Researcher: The target is a Mycobacteriales protein containing a colicin D immunity protein domain, and the binder is a nanobody, numbered sequentially along its chain.

Target: MMADGRADVSRMLAVYEPLLRAFVSGELSADNFEAAYLAKFKQDRSQVPGPEFEVLDGLFADVDDYVADAVLRERAGGLDAEQLRDRARAAYTRLYESRPGPGRV

Starting nanobody: QVQLQESGGGLVQAGDSLRLSCAASGRTSSVHVMGWFRQAPGKEREFVAGIHLFASITHYADFVKGRFTISRDNVKNTVYLQMNSLKPEDTAVYYCAAYKTFPGLRSGSNEGYWGQGTQVTVSS

In silico complex, binder last:
Amino acid sequence: MMADGRADVSRMLAVYEPLLRAFVSGELSADNFEAAYLAKFKQDRSQVPGPEFEVLDGLFADVDDYVADAVLRERAGGLDAEQLRDRARAAYTRLYESRPGPGRV
Amino acid sequence: QVQLQESGGGLVQAGDSLRLSCAASGRTSSVHVMGWFRQAPGKEREFVAGIHLFASITHYADFVKGRFTISRDNVKNTVYLQMNSLKPEDTAVYYCAAYKTFPGLRSGSNEGYWGQGTQVTVSS
């Protein structure tokens, strides 16, 4: 109730950072990222409204647009794995790369 | 490919309550947010309330605070707007809208899906 609003945002962002970093770096496949991001977003109790949530929500929409099957994607549209990674990279940059280094908020 | 059907509008007296419903059908898996707009004669359409279908996030226009409540029933693919303490200035056609993201919903752009609207008339 007297919690710092920025602390709530930082707590929310910490929930997603390792997953986005693993995908952006190439350590995680698009299929595994899709499954993990959808599950995490839907189960996350730390979400707070604001510009940071809107970035996470936009990425949620991009993940939903990802289509692994090239034949289906050719007919119906959607993002391929590299396009999804580009979207995740943009989100990561907006959320984490303007922040102070480890140990500062 | 998404159809939205509003219901629950009508003529009521000031101080009354109404509950609007919006049922979504079709390929609803692409819809992540839903909400309500209203348009009074001679005025621009304005955002009323919005709800995320997969997160615990709602938004309300400033004029609504305390009187209207948005809720959802994901089993029925339905969103509700409970309108209490209605005033004559709430008279408008109320539209349901569905979008992929909150920025899309808040903007009211043509890229969303829209219902045909339901009339709410509040007499003094």

What is the site like?

Modeller: It is mostly helical. The target's Phe41, Phe53, Phe60 and Ala61 offer nonpolar surface, Glu54, Asp57, Asp64 and Asp65 supply negative charge, and an adjoining loop runs from Asp44 to Pro49. All structures here are predictions, and every verdict on binding is calculated from them, not measured.

Researcher: The starting nanobody is our template until a mutant beats it. In CDR1, His32 lies against target Phe60, Ala61 and Asp64, hydrogen-bonding to Asp64. In CDR3, Phe102 grazes target Phe53 and Asp57. Is H32Y with F102V better, worse or the same?

Modeller: Far worse, by prediction. The mutant has no reliable docked position. Tyrosine may be too long for the histidine's place, but either mutation could be responsible.

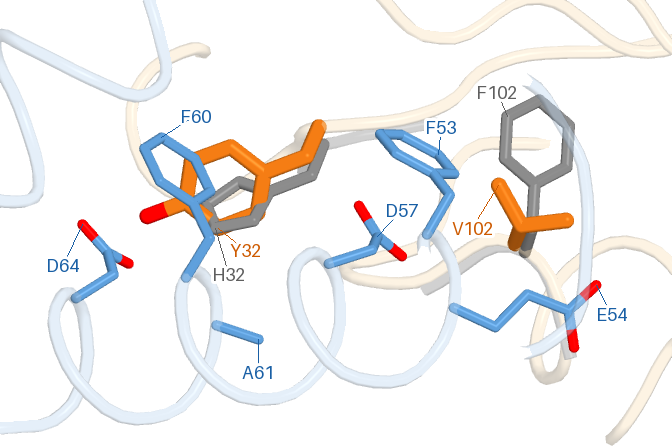
H32Y and F102V near target Phe53, Asp57, Phe60 and Asp64, with old side chains gray, new ones orange and target residues blue. Throughout, dashed lines are the polar contacts of just the one model drawn; the text goes by what most predictions agree on, which may be fewer bonds.

Researcher: Ile57 in CDR2 rests on target Gln47, Val48, Pro49 and Phe53, while Arg106 in CDR3 forms a salt bridge with target Glu54. Can I order I57V with R106L without worrying about losing binding?

Modeller: Yes, predicted binding improves greatly, and this becomes the template. Val57 keeps those contacts except Val48, and Leu106 only brushes Glu54. The salt bridge appears dispensable, though the contacts explain little and neither mutation can take sole credit.

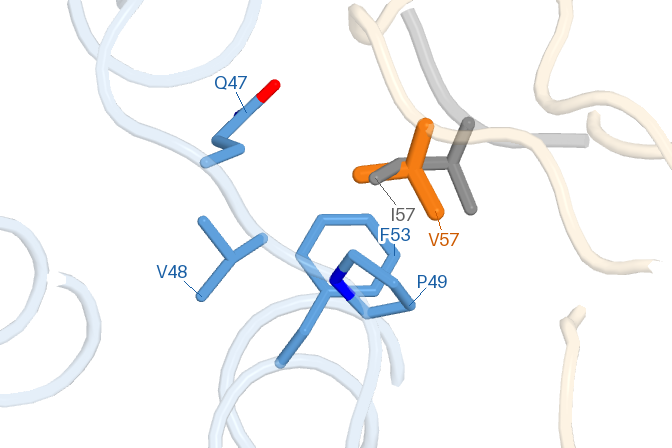
I57V beside target Gln47, Val48, Pro49 and Phe53.

Researcher: Given Leu106's faint contact with target Glu54, would L106N hurt the grip?

Modeller: Yes, it is expected to weaken binding. Asparagine skims Glu54 too, and the nanobody's Phe102 gains contact with target Phe53, so contacts don't account for the drop. Perhaps leucine helps support CDR3 itself.

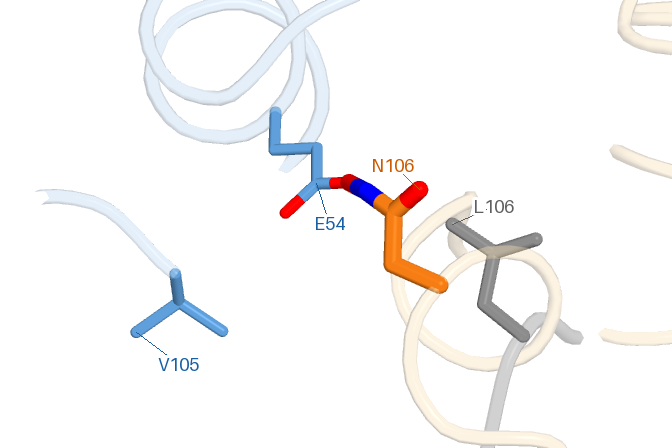
L106N near target Glu54.

Researcher: His52 in CDR2 meets target Phe41, Phe53 and Phe60 and hydrogen-bonds to target Asp57. How does H52T compare?

Modeller: It is predicted to be much worse. Threonine retains only Phe53. It is probably too short to replace a ring that serves three aromatic neighbours and a carboxylate at once.

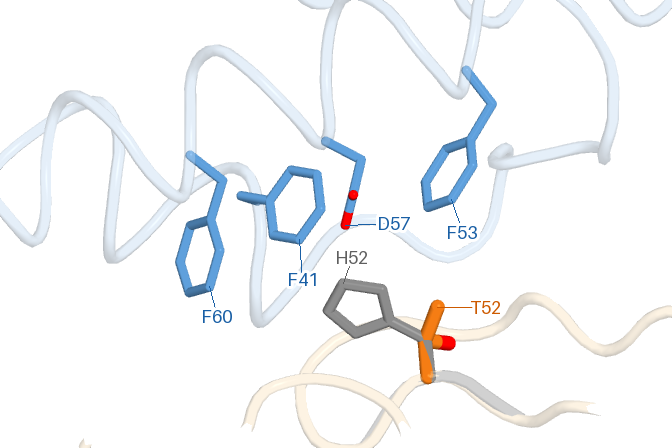
H52T among target Phe41, Phe53, Asp57 and Phe60.

Researcher: Ala55 in CDR2 nestles against target Phe41 and Phe53. Is A55G safe to order?

Modeller: Yes, modelled binding holds about steady, so the template stays. Glycine only grazes target Phe41 and Gln47, but the nanobody's Ser56 gains a hydrogen bond to the target's Asp44 backbone, and Phe102 settles against target Phe53. These may offset the lost methyl.

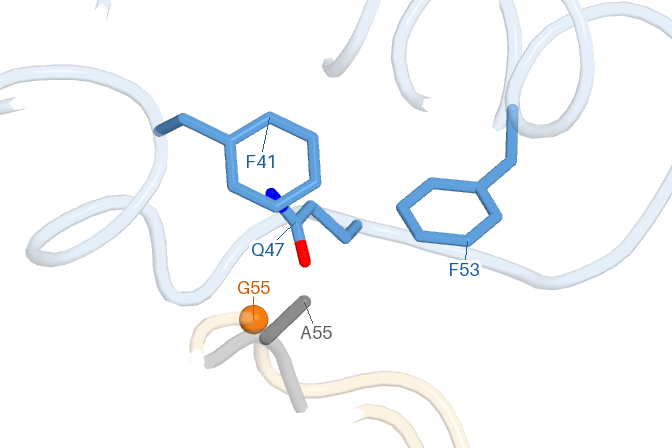
A55G near target Phe41, Gln47 and Phe53.

Researcher: Ser56 in CDR2 makes a backbone hydrogen bond to target Gln47. Would S56R weaken the hold?

Modeller: No, predicted binding is about unchanged. The backbone bond survives, and arginine lies along target Arg45. Added contact and repulsion between the positive charges may cancel out.

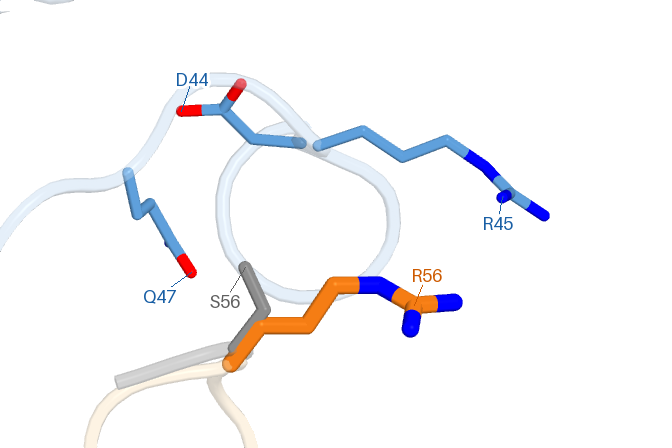
S56R beside target Asp44, Arg45 and Gln47.

Researcher: Lys100 in CDR3 touches target Ala61 and forms a salt bridge with target Asp65, while Leu106 brushes target Glu54. Is K100L with L106V better, worse or level?

Modeller: Far worse in the prediction. Leu100 just skims target Asp57 and Ala61, and Val106 makes no lasting contact, although Phe102 gains target Phe53. Removing a positive charge from this acidic patch is a plausible cause, but valine may contribute.

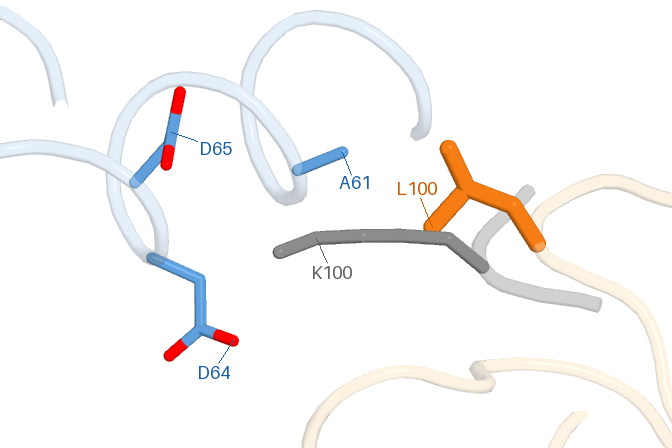
K100L near target Ala61, Asp64 and Asp65.

Researcher: Lys100 has those Ala61 and Asp65 contacts, and Leu105 in CDR3 has no regular target partner. Can I order K100R with L105R without losing binding?

Modeller: No, computed binding drops. Arg100 bridges target Asp64 and Asp65 and hydrogen-bonds to the Ala61 backbone, but Arg105 hardly reaches target Glu54, and the nanobody's Pro103 loses its contact there. L105R may be disturbing the loop.

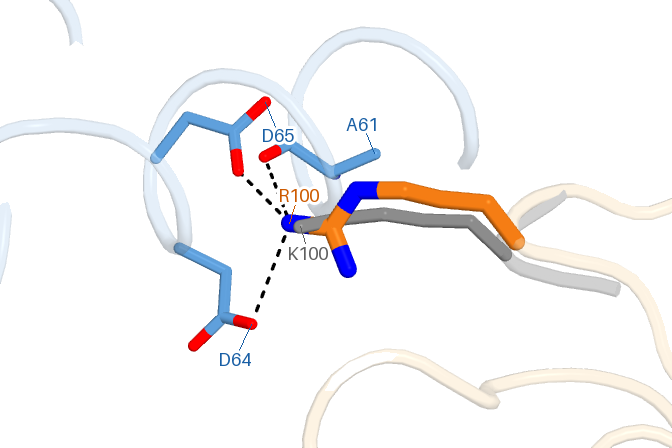
K100R near target Ala61, Asp64 and Asp65.

Researcher: Val57 sits against target Gln47, Pro49 and Phe53, and Leu106 grazes target Glu54. Would V57I with L106K hurt?

Modeller: Yes, a large loss is predicted. Isoleucine regains target Val48 and lysine pairs with Glu54, but Ser56 loses its bond to Gln47 and Pro103 leaves Glu54. This resembles the starting pair and again trails valine with leucine, suggesting the extra contacts come at the neighbours' expense.

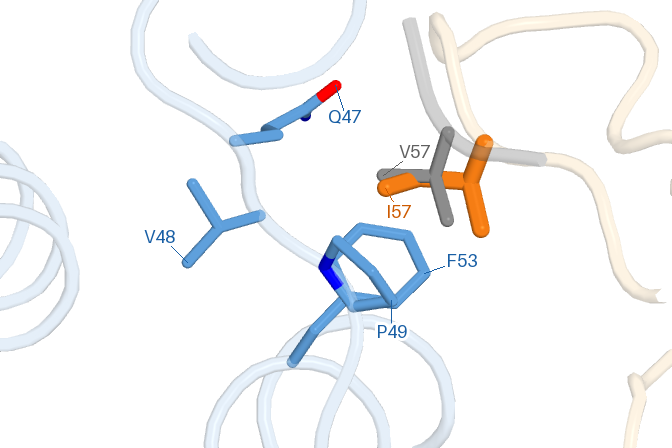
V57I beside target Gln47, Val48, Pro49 and Phe53.

Researcher: Ser30 in CDR1 has no consistent target contact, and Lys100 engages target Ala61 and Asp65. Where does S30G with K100R stand?

Modeller: About level with the template, as modelled. Gly30 also stays clear of the target. Arg100 keeps lysine's contacts and adds the Ala61 backbone bond. Arginine seems tolerated, which casts more suspicion on L105R in the earlier pair.

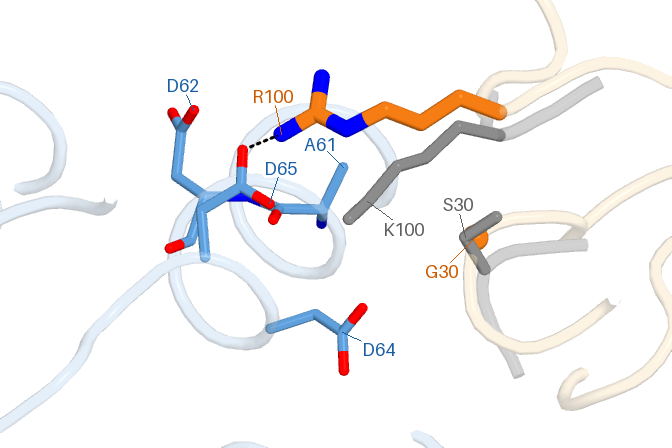
K100R and S30G, shown with target Ala61, Asp62, Asp64 and Asp65.

Researcher: In the template, Phe102 makes a backbone hydrogen bond to target Asp57, and Lys100 pairs with target Asp65. Can I safely order K100R with F102I?

Modeller: Yes, binding is expected to improve, and both mutations join the template. Ile102 keeps the backbone bond and fits against target Phe53 and Asp57. Arg100 holds Ala61, Asp64 and Asp65, and the nanobody's His59 now meets target Pro49. Since K100R brought no gain in its other pairings, isoleucine's fit probably matters, alone or together with arginine.

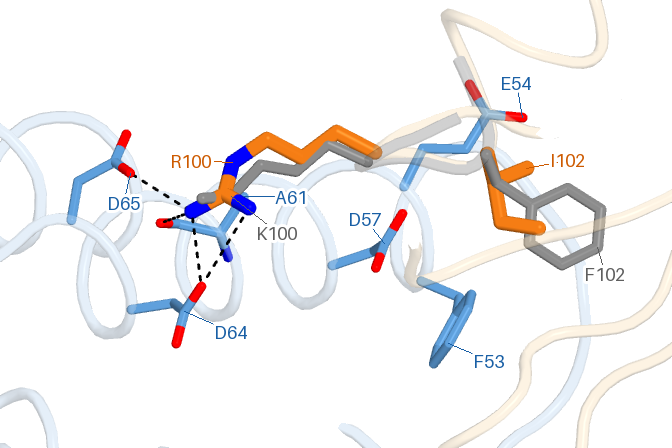
K100R and F102I with target Phe53, Asp57, Ala61, Asp64 and Asp65.

Researcher: His59 in CDR2 leans on target Pro49, and Ile102 on target Phe53 and Asp57. Would H59L with I102K loosen the grip?

Modeller: Yes, severely, according to the prediction. Leu59 loses Pro49. Lys102 keeps the backbone bond and gains a salt bridge to target Glu54, but gives up isoleucine's packing. Val57 also loses target Val48, which it reaches in this template. The charge pair seems poor compensation for the nonpolar contacts lost.

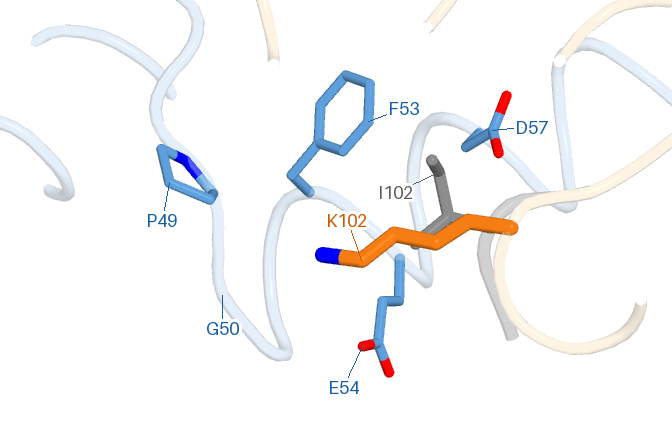
I102K near target Pro49, Phe53, Glu54 and Asp57.

Researcher: His32 lies against target Phe60, Ala61 and Asp64, and Arg100 bridges target Asp64 and Asp65. Is H32K with R100K better, worse or the same?

Modeller: It is predicted to be far worse, with no trustworthy binding arrangement. Lysine at 100 docked well in earlier designs, so suspicion falls on losing His32's compact ring, although that mutation is not isolated.

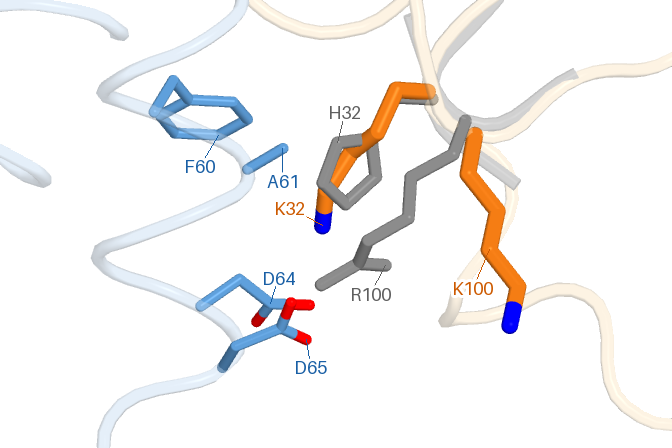
R100K and H32K laid onto the template's pose, with target Phe60, Ala61, Asp64 and Asp65.

Researcher: Val57 contacts target Gln47, Val48, Pro49 and Phe53, and Arg100 bonds to the target's Ala61 backbone and both nearby aspartates. Can I order V57L with R100K without concern?

Modeller: No, predicted binding falls sharply. Leucine keeps all four partners and lysine both salt bridges, with only the Ala61 backbone bond missing. That hardly explains so large a drop, and leucine's different shape may also fit less well.

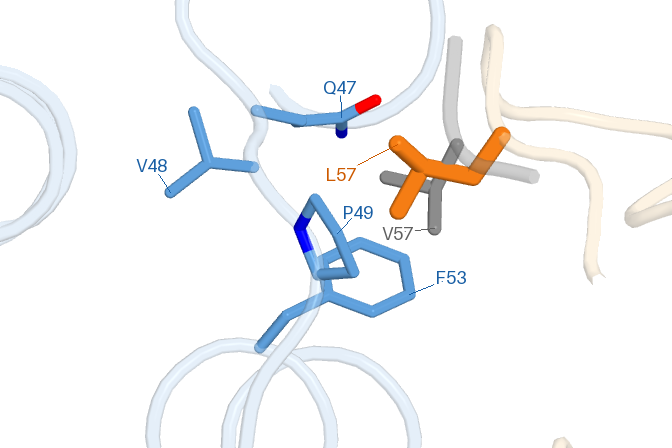
V57L beside target Gln47, Val48, Pro49 and Phe53.

Researcher: Thr101 in CDR3 lightly touches target Asp57 and Ala61, and Ile102 rests on target Phe53 and Asp57. Would T101K with I102Y hurt?

Modeller: Yes, modelled binding is much weaker. Lys101 presses on Ala61 and Tyr102 keeps isoleucine's partners, but Arg100 loses its packing against Ala61 and His59 leaves Pro49. The larger side chains may displace their neighbours.

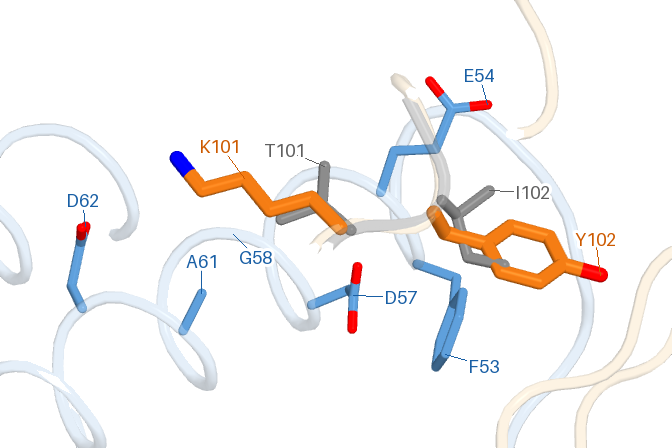
I102Y and T101K near target Phe53, Asp57 and Ala61.

Researcher: Ser29 in CDR1 skims target Asp64, while Arg100 bridges target Asp64 and Asp65. How does S29G with R100H compare?

Modeller: Far worse, as computed. Gly29 still skims Asp64. His100 touches target Ala61 and hydrogen-bonds to Asp65, but both salt bridges vanish, as do Val57's contact with Val48 and His59's with Pro49. Histidine, shorter and mostly neutral, probably suits these aspartates poorly.

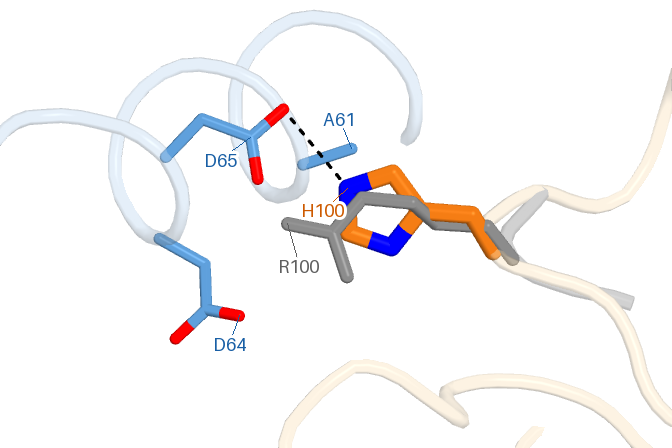
R100H near target Ala61, Asp64 and Asp65.

Researcher: The nanobody's Leu53 in CDR2 makes no stable target contact, and Val57 sits against the target's loop and Phe53. Is L53R with V57F safe to order?

Modeller: No, a steep decline is predicted. Arg53 finds no partner and Phe57 keeps only Pro49. His52, Ala55 and Ser56 lose target Phe53, Phe41 and Gln47 respectively, despite a new bridge from Arg100 to target Asp62. The bulky ring may push CDR2 away, though L53R could share the blame.

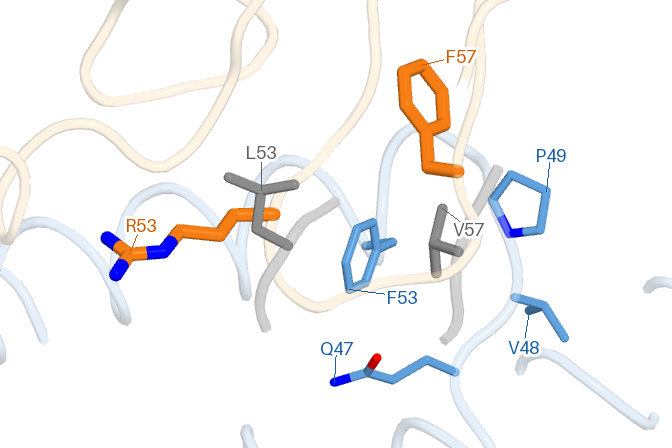
V57F and L53R, shown with target Gln47, Val48, Pro49 and Phe53.

Researcher: Ala55 tucks against target Phe41 and Phe53. Would A55T hurt the hold?

Modeller: Yes, it is expected to weaken it greatly. Threonine trades both rings for target Gln47, Ser56 loses its backbone bond, and Val57 leaves Val48. Since glycine was tolerated, the space seems too tight for a branched side chain.

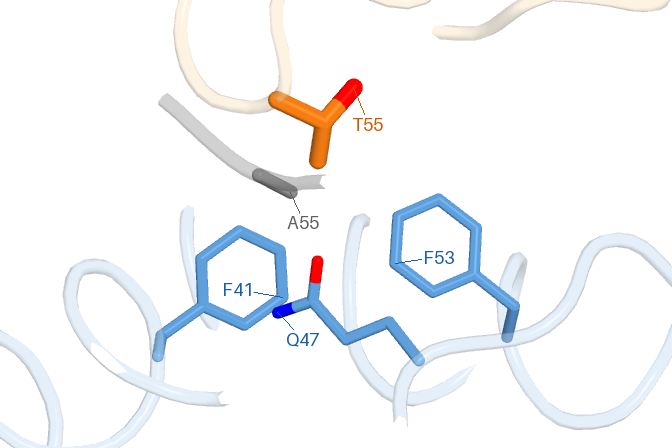
A55T near target Phe41, Gln47 and Phe53.

Researcher: His59 rests on target Pro49. Is H59I better, worse or the same?

Modeller: Better, by prediction, and it enters the template. Isoleucine keeps Pro49, and Ile102 gains contact with target Glu54. Its nonpolar surface plausibly suits the proline ring. Shape may count too, since leucine lost this contact when paired with I102K.

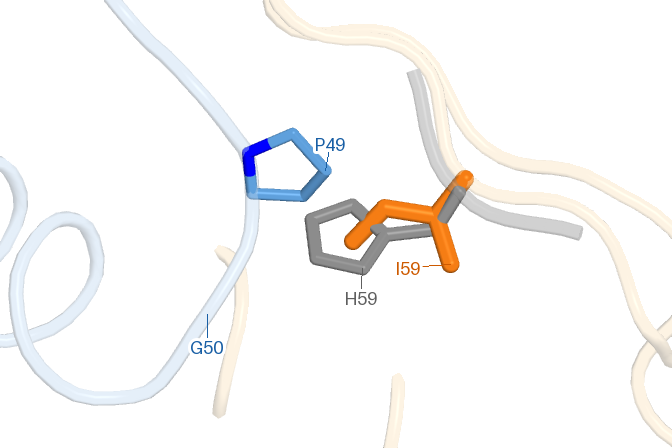
H59I beside target Pro49 and Gly50.

Researcher: Which design is best overall?

Modeller: The one carrying I57V, H59I, K100R, F102I and R106L. It is predicted to bind far better than the start, with a confidently modelled interface.

Final nanobody: QVQLQESGGGLVQAGDSLRLSCAASGRTSSVHVMGWFRQAPGKEREFVAGIHLFASVTIYADFVKGRFTISRDNVKNTVYLQMNSLKPEDTAVYYCAAYRTIPGLLSGSNEGYWGQGTQVTVSS

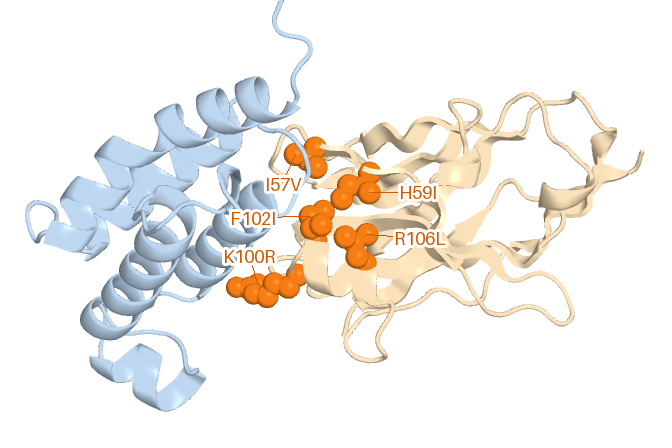
The final complex, with the target pale blue, the nanobody pale orange and side chains differing from the start as orange spheres.

Researcher: What does this target want from a binder?

Modeller: The predictions favor close-fitting side chains on its nonpolar surface and a positive charge at its aspartate pair. The nanobody's His52 joins the three target phenylalanines to Asp57, and His32 covers Phe60, Ala61 and Asp64. Phe54, never varied, rests on target Lys42 and Phe60. Position 55 should stay tiny, with Val57 and Ile59 against the target loop. In CDR3, the predictions favor Arg100 for target Asp64 and Asp65, Ile102 and Pro103 against the helix carrying Glu54 and Asp57, and leucine over asparagine at 106.

They discourage replacing His32 or His52, enlarging 55 or 57, and removing the charge at 100, though several of these lessons rest on paired mutations. They also discourage chasing target Glu54 with positive residues, as every design with that salt bridge trails a relative without it.